# Designing a nanobody against a Bradyrhizobium DUF6894 protein

The target is a DUF6894 domain-containing protein from Bradyrhizobium.

Target sequence: MSRYFFHVVGGDREYRDDNGLRFDSSQDAAAHAAKIAAELAQDGDQYRGFAVVVTDEDDRELKRVFVKLTEASS

Starting nanobody, numbered sequentially along its chain: QVQLVESGGGLVQAGGSLRLSCAASGSSISDYSMGWYRQAPGKQRELVAVIFYSSLIVYADSVEGRSTISSDNAKNTVYLQLSSLKPEDTAVYYCNARTWDLDNNGRLIQYWGQGTQVTVSS

All structures and binding changes here come from computer prediction, not laboratory measurement.

## CDR2 and CDR3 along the target's helix and strands

What happens when the binder takes F52V and L108V together? Phe52 in CDR2 rests against the target's helical Ile36, Glu39 and Leu40, and Leu108 in CDR3 also meets Glu39. The pair is expected to reduce affinity sharply, and no reliable binding pose emerges. Shorter side chains may leave gaps along the helix, though the two effects cannot be separated. The starting design remains the baseline.

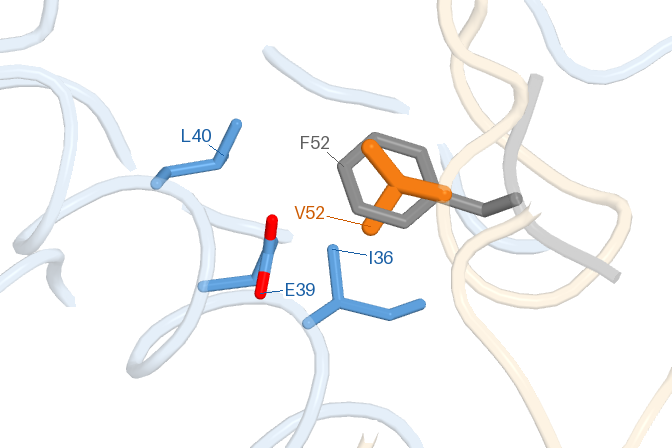
F52V beside the target's Ile36, Glu39 and Leu40, with the old side chain in gray, the new one in orange and target residues in blue. Throughout, dashed lines are the polar contacts of just the one model drawn; some don't hold up in repeat predictions, and the text doesn't count them.

How does Y59Q fare, given that the binder's Tyr59 hydrogen-bonds through its backbone to the target's strand residue Tyr15? Affinity is expected to stay about the same, so the baseline stands. Gln59 makes the same bond, probably because a backbone interaction depends little on the side chain.

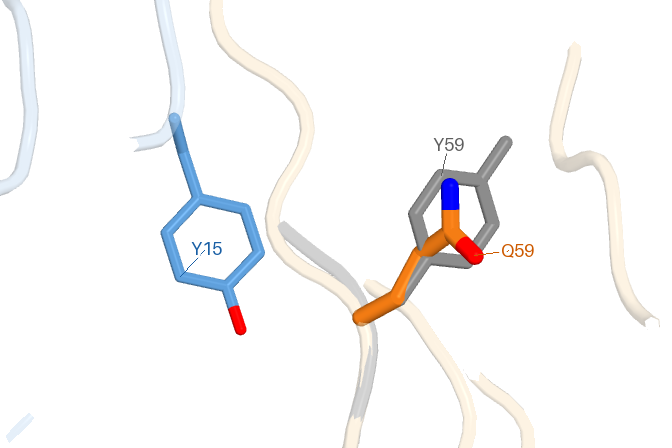
Y59Q with the target's Tyr15.

What about I57W, at a CDR2 position where isoleucine only grazes the target's Tyr15? A large reduction in affinity is expected, and the mutation is dropped. The complex can no longer be modelled with confidence. Losing so faint a contact hardly explains that, but tryptophan's bulk may disturb the loop.

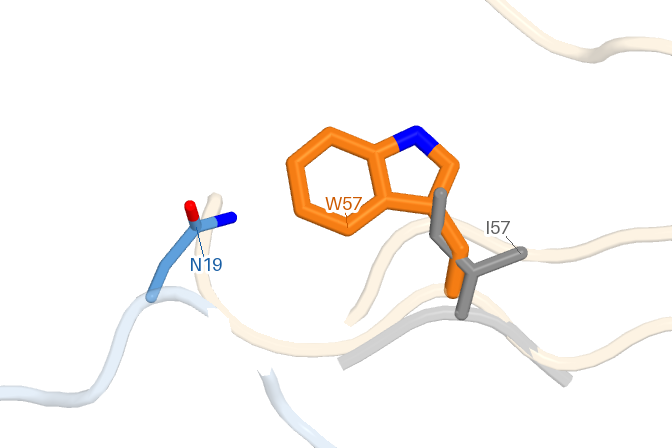
I57W with the target's Asn19.

What follows from combining S54A with R98L? The binder's Ser54 brushes the target's Asn19, while Arg98 in CDR3 lies against Glu39, hydrogen-bonds to its backbone and forms a salt bridge with Asp43. This round is expected to reduce affinity greatly, and neither mutation is kept. No dependable pose is found. Removing a positive charge from an acidic stretch of helix is a plausible cause, but S54A could contribute too.

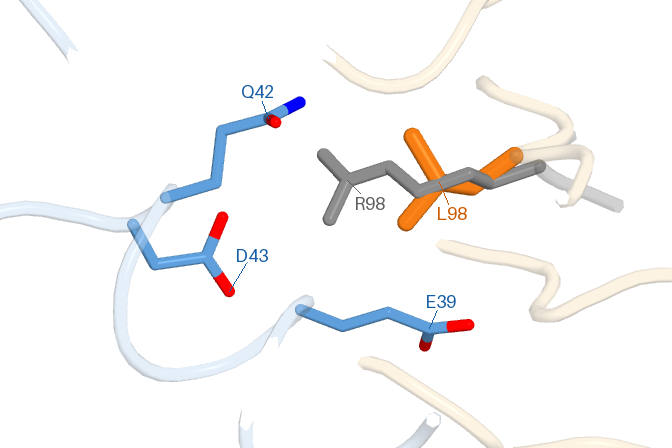
R98L with the target's Glu39, Gln42 and Asp43.

And F52S alone, replacing the binder ring that covers the target's Ile36, Glu39 and Leu40? Expected affinity falls steeply, leaving the baseline unchanged. Again the prediction settles on no convincing complex. Serine is probably too small and polar to cover the hydrophobic patch formed by Ile36 and Leu40.

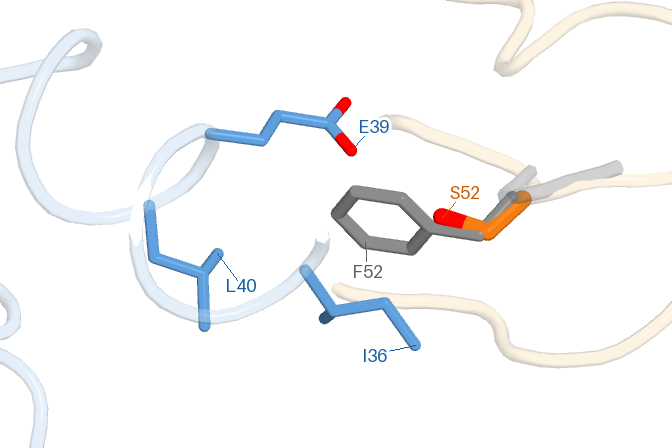
F52S with the target's Ile36, Glu39 and Leu40.

## The tip of CDR2 and the target's loop

What does S55L do? The binder's Ser55 hydrogen-bonds to the target's Asp17 and to the backbone of Gly20, and sits against Leu21. The mutation is expected to reduce affinity and is set aside. Leu55 only skims Asn19, and the binder's Tyr53 loses its contacts with the target's His32 and Glu39, although Trp100 in CDR3 gains a bond to Glu39. This site seems to suit a compact side chain with a hydroxyl, which leucine is not.

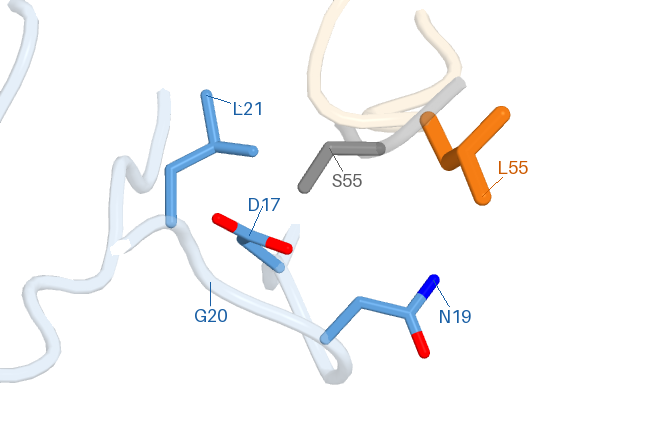
S55L with the target's Asp17, Asn19, Gly20 and Leu21.

How does the binder respond to S54P, where serine has just a faint contact with the target's Asn19? Reduced affinity is expected, so serine stays. Pro54 reaches the target's Leu21, but the binder's Ser55 lets go of Gly20 and Leu21, and Tyr53 loses its hydrogen bond to Glu39. Proline's rigid backbone may reshape the turn at its neighbours' expense.

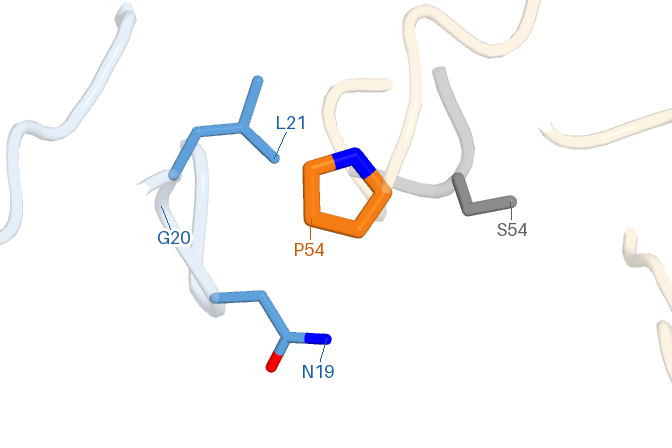
S54P with the target's Asn19, Gly20 and Leu21.

What if that same Ser54, at the edge of the target's Asn19, undergoes S54T? This mutation is expected to reduce affinity as well, and it is not carried forward. Thr54 makes a backbone hydrogen bond to Asn19, and the binder's Leu56 gains contact with the target's Ile36. These contacts do not explain the decline.

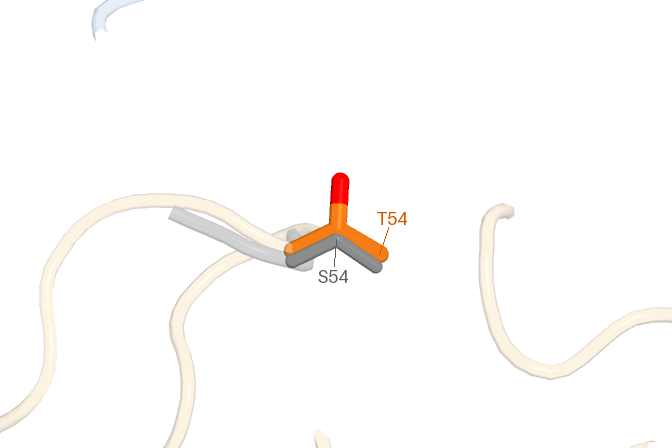
S54T, with no target residue near enough to be drawn.

Where does S55E lead, replacing the binder serine that bonds to the target's Asp17 and Gly20 and touches Leu21? It is expected to reduce affinity severely, and the baseline holds. Glu55 lies against Asn19 and Leu21, but the hydrogen bonds are gone and its negative charge sits close to Asp17. Repulsion probably adds to the cost of a longer side chain.

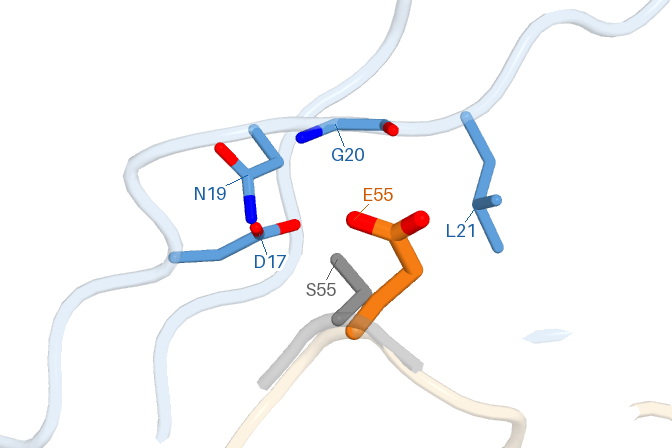
S55E with the target's Asp17, Asn19, Gly20 and Leu21.

## CDR3 and the helix face

What comes of N104G, at a CDR3 position with no lasting contact with the target? It is expected to enhance affinity greatly and becomes the new baseline. Gly104 makes no steady contact either, but other binder residues shift. Trp100 moves from the target's His32 and Lys35 to Ala38, Leu102 reaches Lys35, and Tyr53 settles against Glu39 as Phe52 leaves it. Glycine tolerates backbone angles that are difficult for other residues, so it may let CDR3 fit the helix more comfortably.

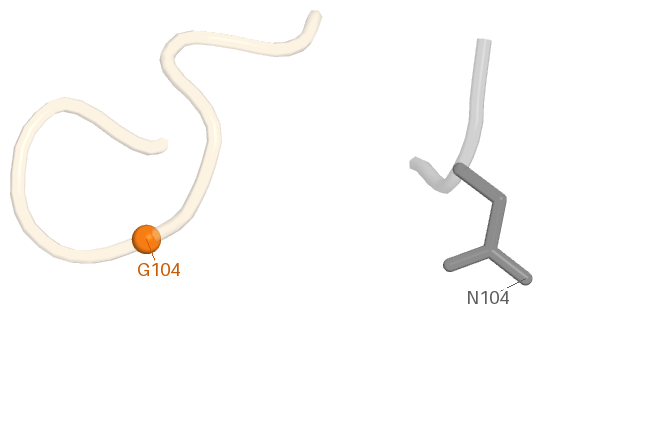
N104G, with the old binder overlaid on the new pose and no target residue near enough to be drawn.

How does F52W play out, with the binder's Phe52 now resting on the target's Ile36 and Leu40? The expected result is a major reduction in affinity, so phenylalanine is retained. No trustworthy pose is obtained. Since both residues are aromatic, the likely problem is that tryptophan's larger ring system does not fit.

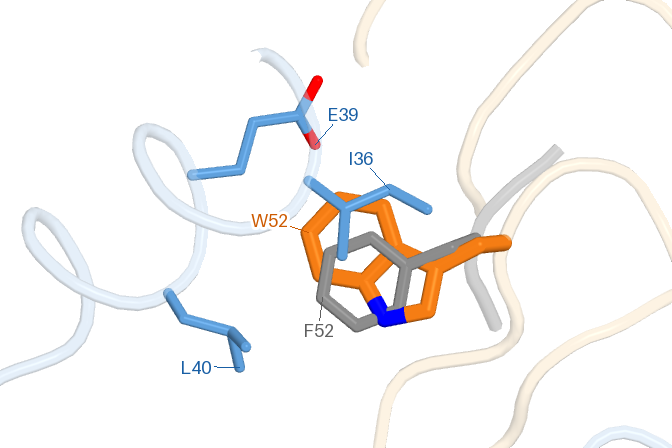
F52W with the target's Ile36, Glu39 and Leu40.

## CDR2 across the strands, loop and helix

What is the effect of L56V with I57A? The binder's Leu56 nestles among the target's Phe6, Val8, Tyr15 and Asp17, while Ile57 lightly touches Tyr15. Together the mutations are expected to enhance affinity, and both join the baseline. Val56 and Ala57 keep the same partners. The binder's Phe52 regains Glu39, Ser54 forms a backbone hydrogen bond to Asn19, and Tyr59 leans on Tyr15. Meanwhile its Ser55 loses the bonds to Asp17 and Gly20, and its framework Tyr37 no longer rests on Asp43. Smaller side chains may let CDR2 seat better, though neither mutation can be credited alone.

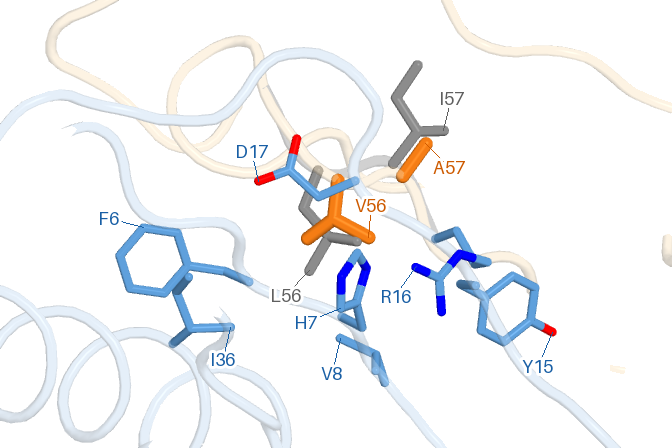
L56V and I57A with the target's Phe6, Val8, Tyr15, Asp17 and Ile36.

What does S55T bring, now that the binder's Ser55 contacts only the target's Leu21? Enhanced affinity is expected, and this design takes over as the baseline. Thr55 fits against Asp17, Gly20 and Leu21. Its extra methyl group probably fills space beside the target's loop without the length of leucine or the charge of glutamate, although those were tried on an earlier baseline.

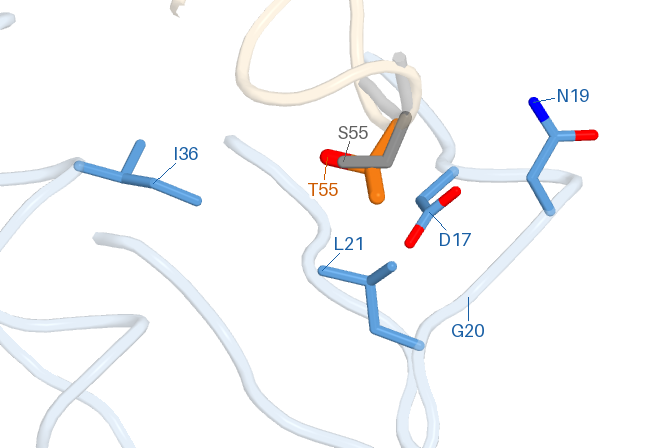
S55T with the target's Asp17, Asn19, Gly20, Leu21 and Ile36.

How do F52Y and V56Y fare as a pair? The binder's Phe52 covers the target's Ile36, Glu39 and Leu40, and Val56 meets Phe6, Val8, Tyr15 and Asp17. They are expected to reduce affinity drastically and are discarded. The binder's placement becomes uncertain. An added hydroxyl at position 52 could be poorly accommodated, a ring at 56 could crowd the strands, or both.

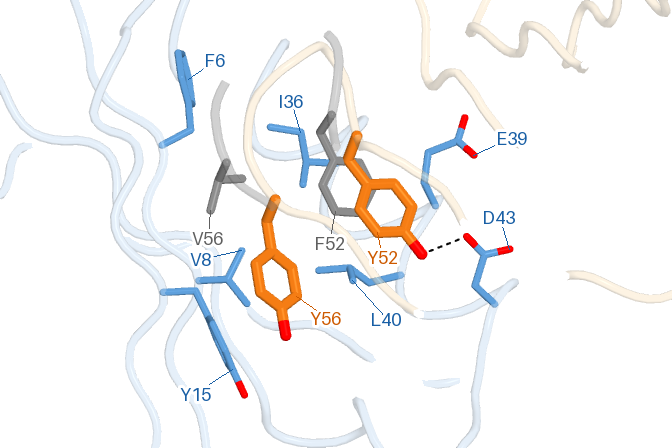
F52Y and V56Y with the target's Phe6, Val8, Tyr15, Ile36, Glu39, Leu40 and Asp43.

What about Y53Q, when the binder's Tyr53 lies along the target's His32, Ile36 and Glu39 and hydrogen-bonds to that glutamate? Affinity is expected to drop heavily, so the baseline is unchanged. Gln53 makes only glancing contact with Leu21 and His32, and the binder's Thr55 loses Gly20. Glutamine can form hydrogen bonds, but it apparently cannot replace a broad ring lying on the helix.

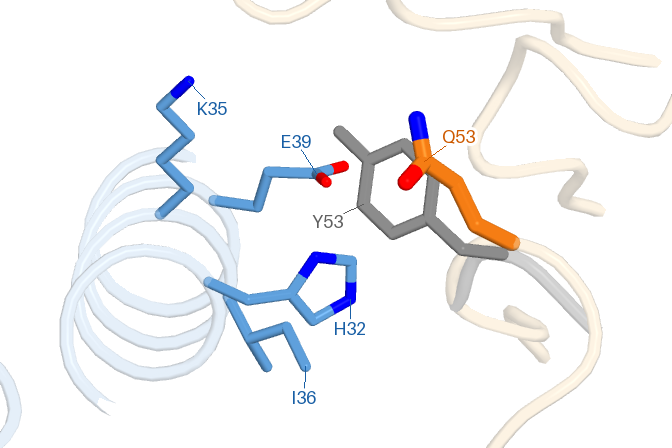
Y53Q with the target's His32, Lys35, Ile36 and Glu39.

What happens with F52R, in place of the binder ring that sits on the target's Ile36, Glu39 and Leu40? A large reduction in affinity is expected, and Phe52 stays. Arg52 still touches Ile36 and Leu40, and it forms salt bridges with Glu39 and Asp43. However, the binder's Arg98 loses its hold on Glu39, and Val56 parts from Phe6. The arginines may compete for the same acidic patch, and a flexible charged chain probably fills this site less well than a phenyl ring.

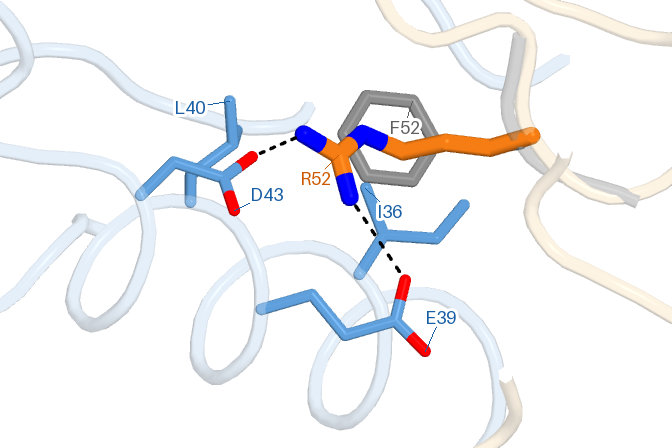
F52R with the target's Ile36, Glu39, Leu40 and Asp43.

## The whole interface

The best design carries S55T, L56V, I57A and N104G. Its interface is modelled with confidence, and it is expected to have much higher affinity than the starting nanobody.

Final sequence: QVQLVESGGGLVQAGGSLRLSCAASGSSISDYSMGWYRQAPGKQRELVAVIFYSTVAVYADSVEGRSTISSDNAKNTVYLQLSSLKPEDTAVYYCNARTWDLDGNGRLIQYWGQGTQVTVSS

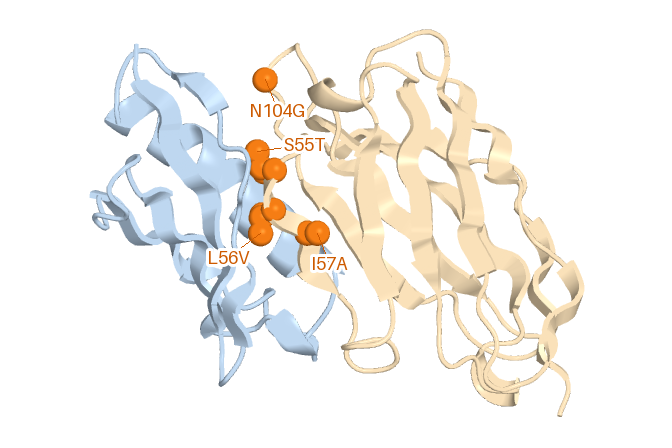
The final complex, with the target in pale blue, the binder in pale orange and side chains that differ from the start as orange spheres.

So what does this target want from a binder? Along its helix, the predictions favor phenylalanine at binder position 52, over Ile36 and Leu40, and tyrosine at 53, reaching His32 and Glu39. They also appear to favor the positive charge of the binder's Arg98 beside Glu39 and Asp43, though that residue was never changed alone. The binder's Ser33 and Trp100 add hydrogen bonds to Glu39, and glycine is favored at 104, probably for the shape it allows CDR3.

Against the target's strands and loop, the predictions favor compact binder residues: serine at 54, threonine at 55, and valine at 56 together with alanine at 57. The binder's Val58 adds hydrophobic contact with Val8, Tyr15 and Tyr47, and its Asp61 pairs with Arg13. Position 59 tolerates glutamine as well as tyrosine.

The predictions disfavor smaller, larger or charged replacements for the binder's Phe52, glutamine at 53, proline or threonine at 54, and tryptophan at 57. They also argue against long side chains at 55, especially one that brings a negative charge close to the target's Asp17.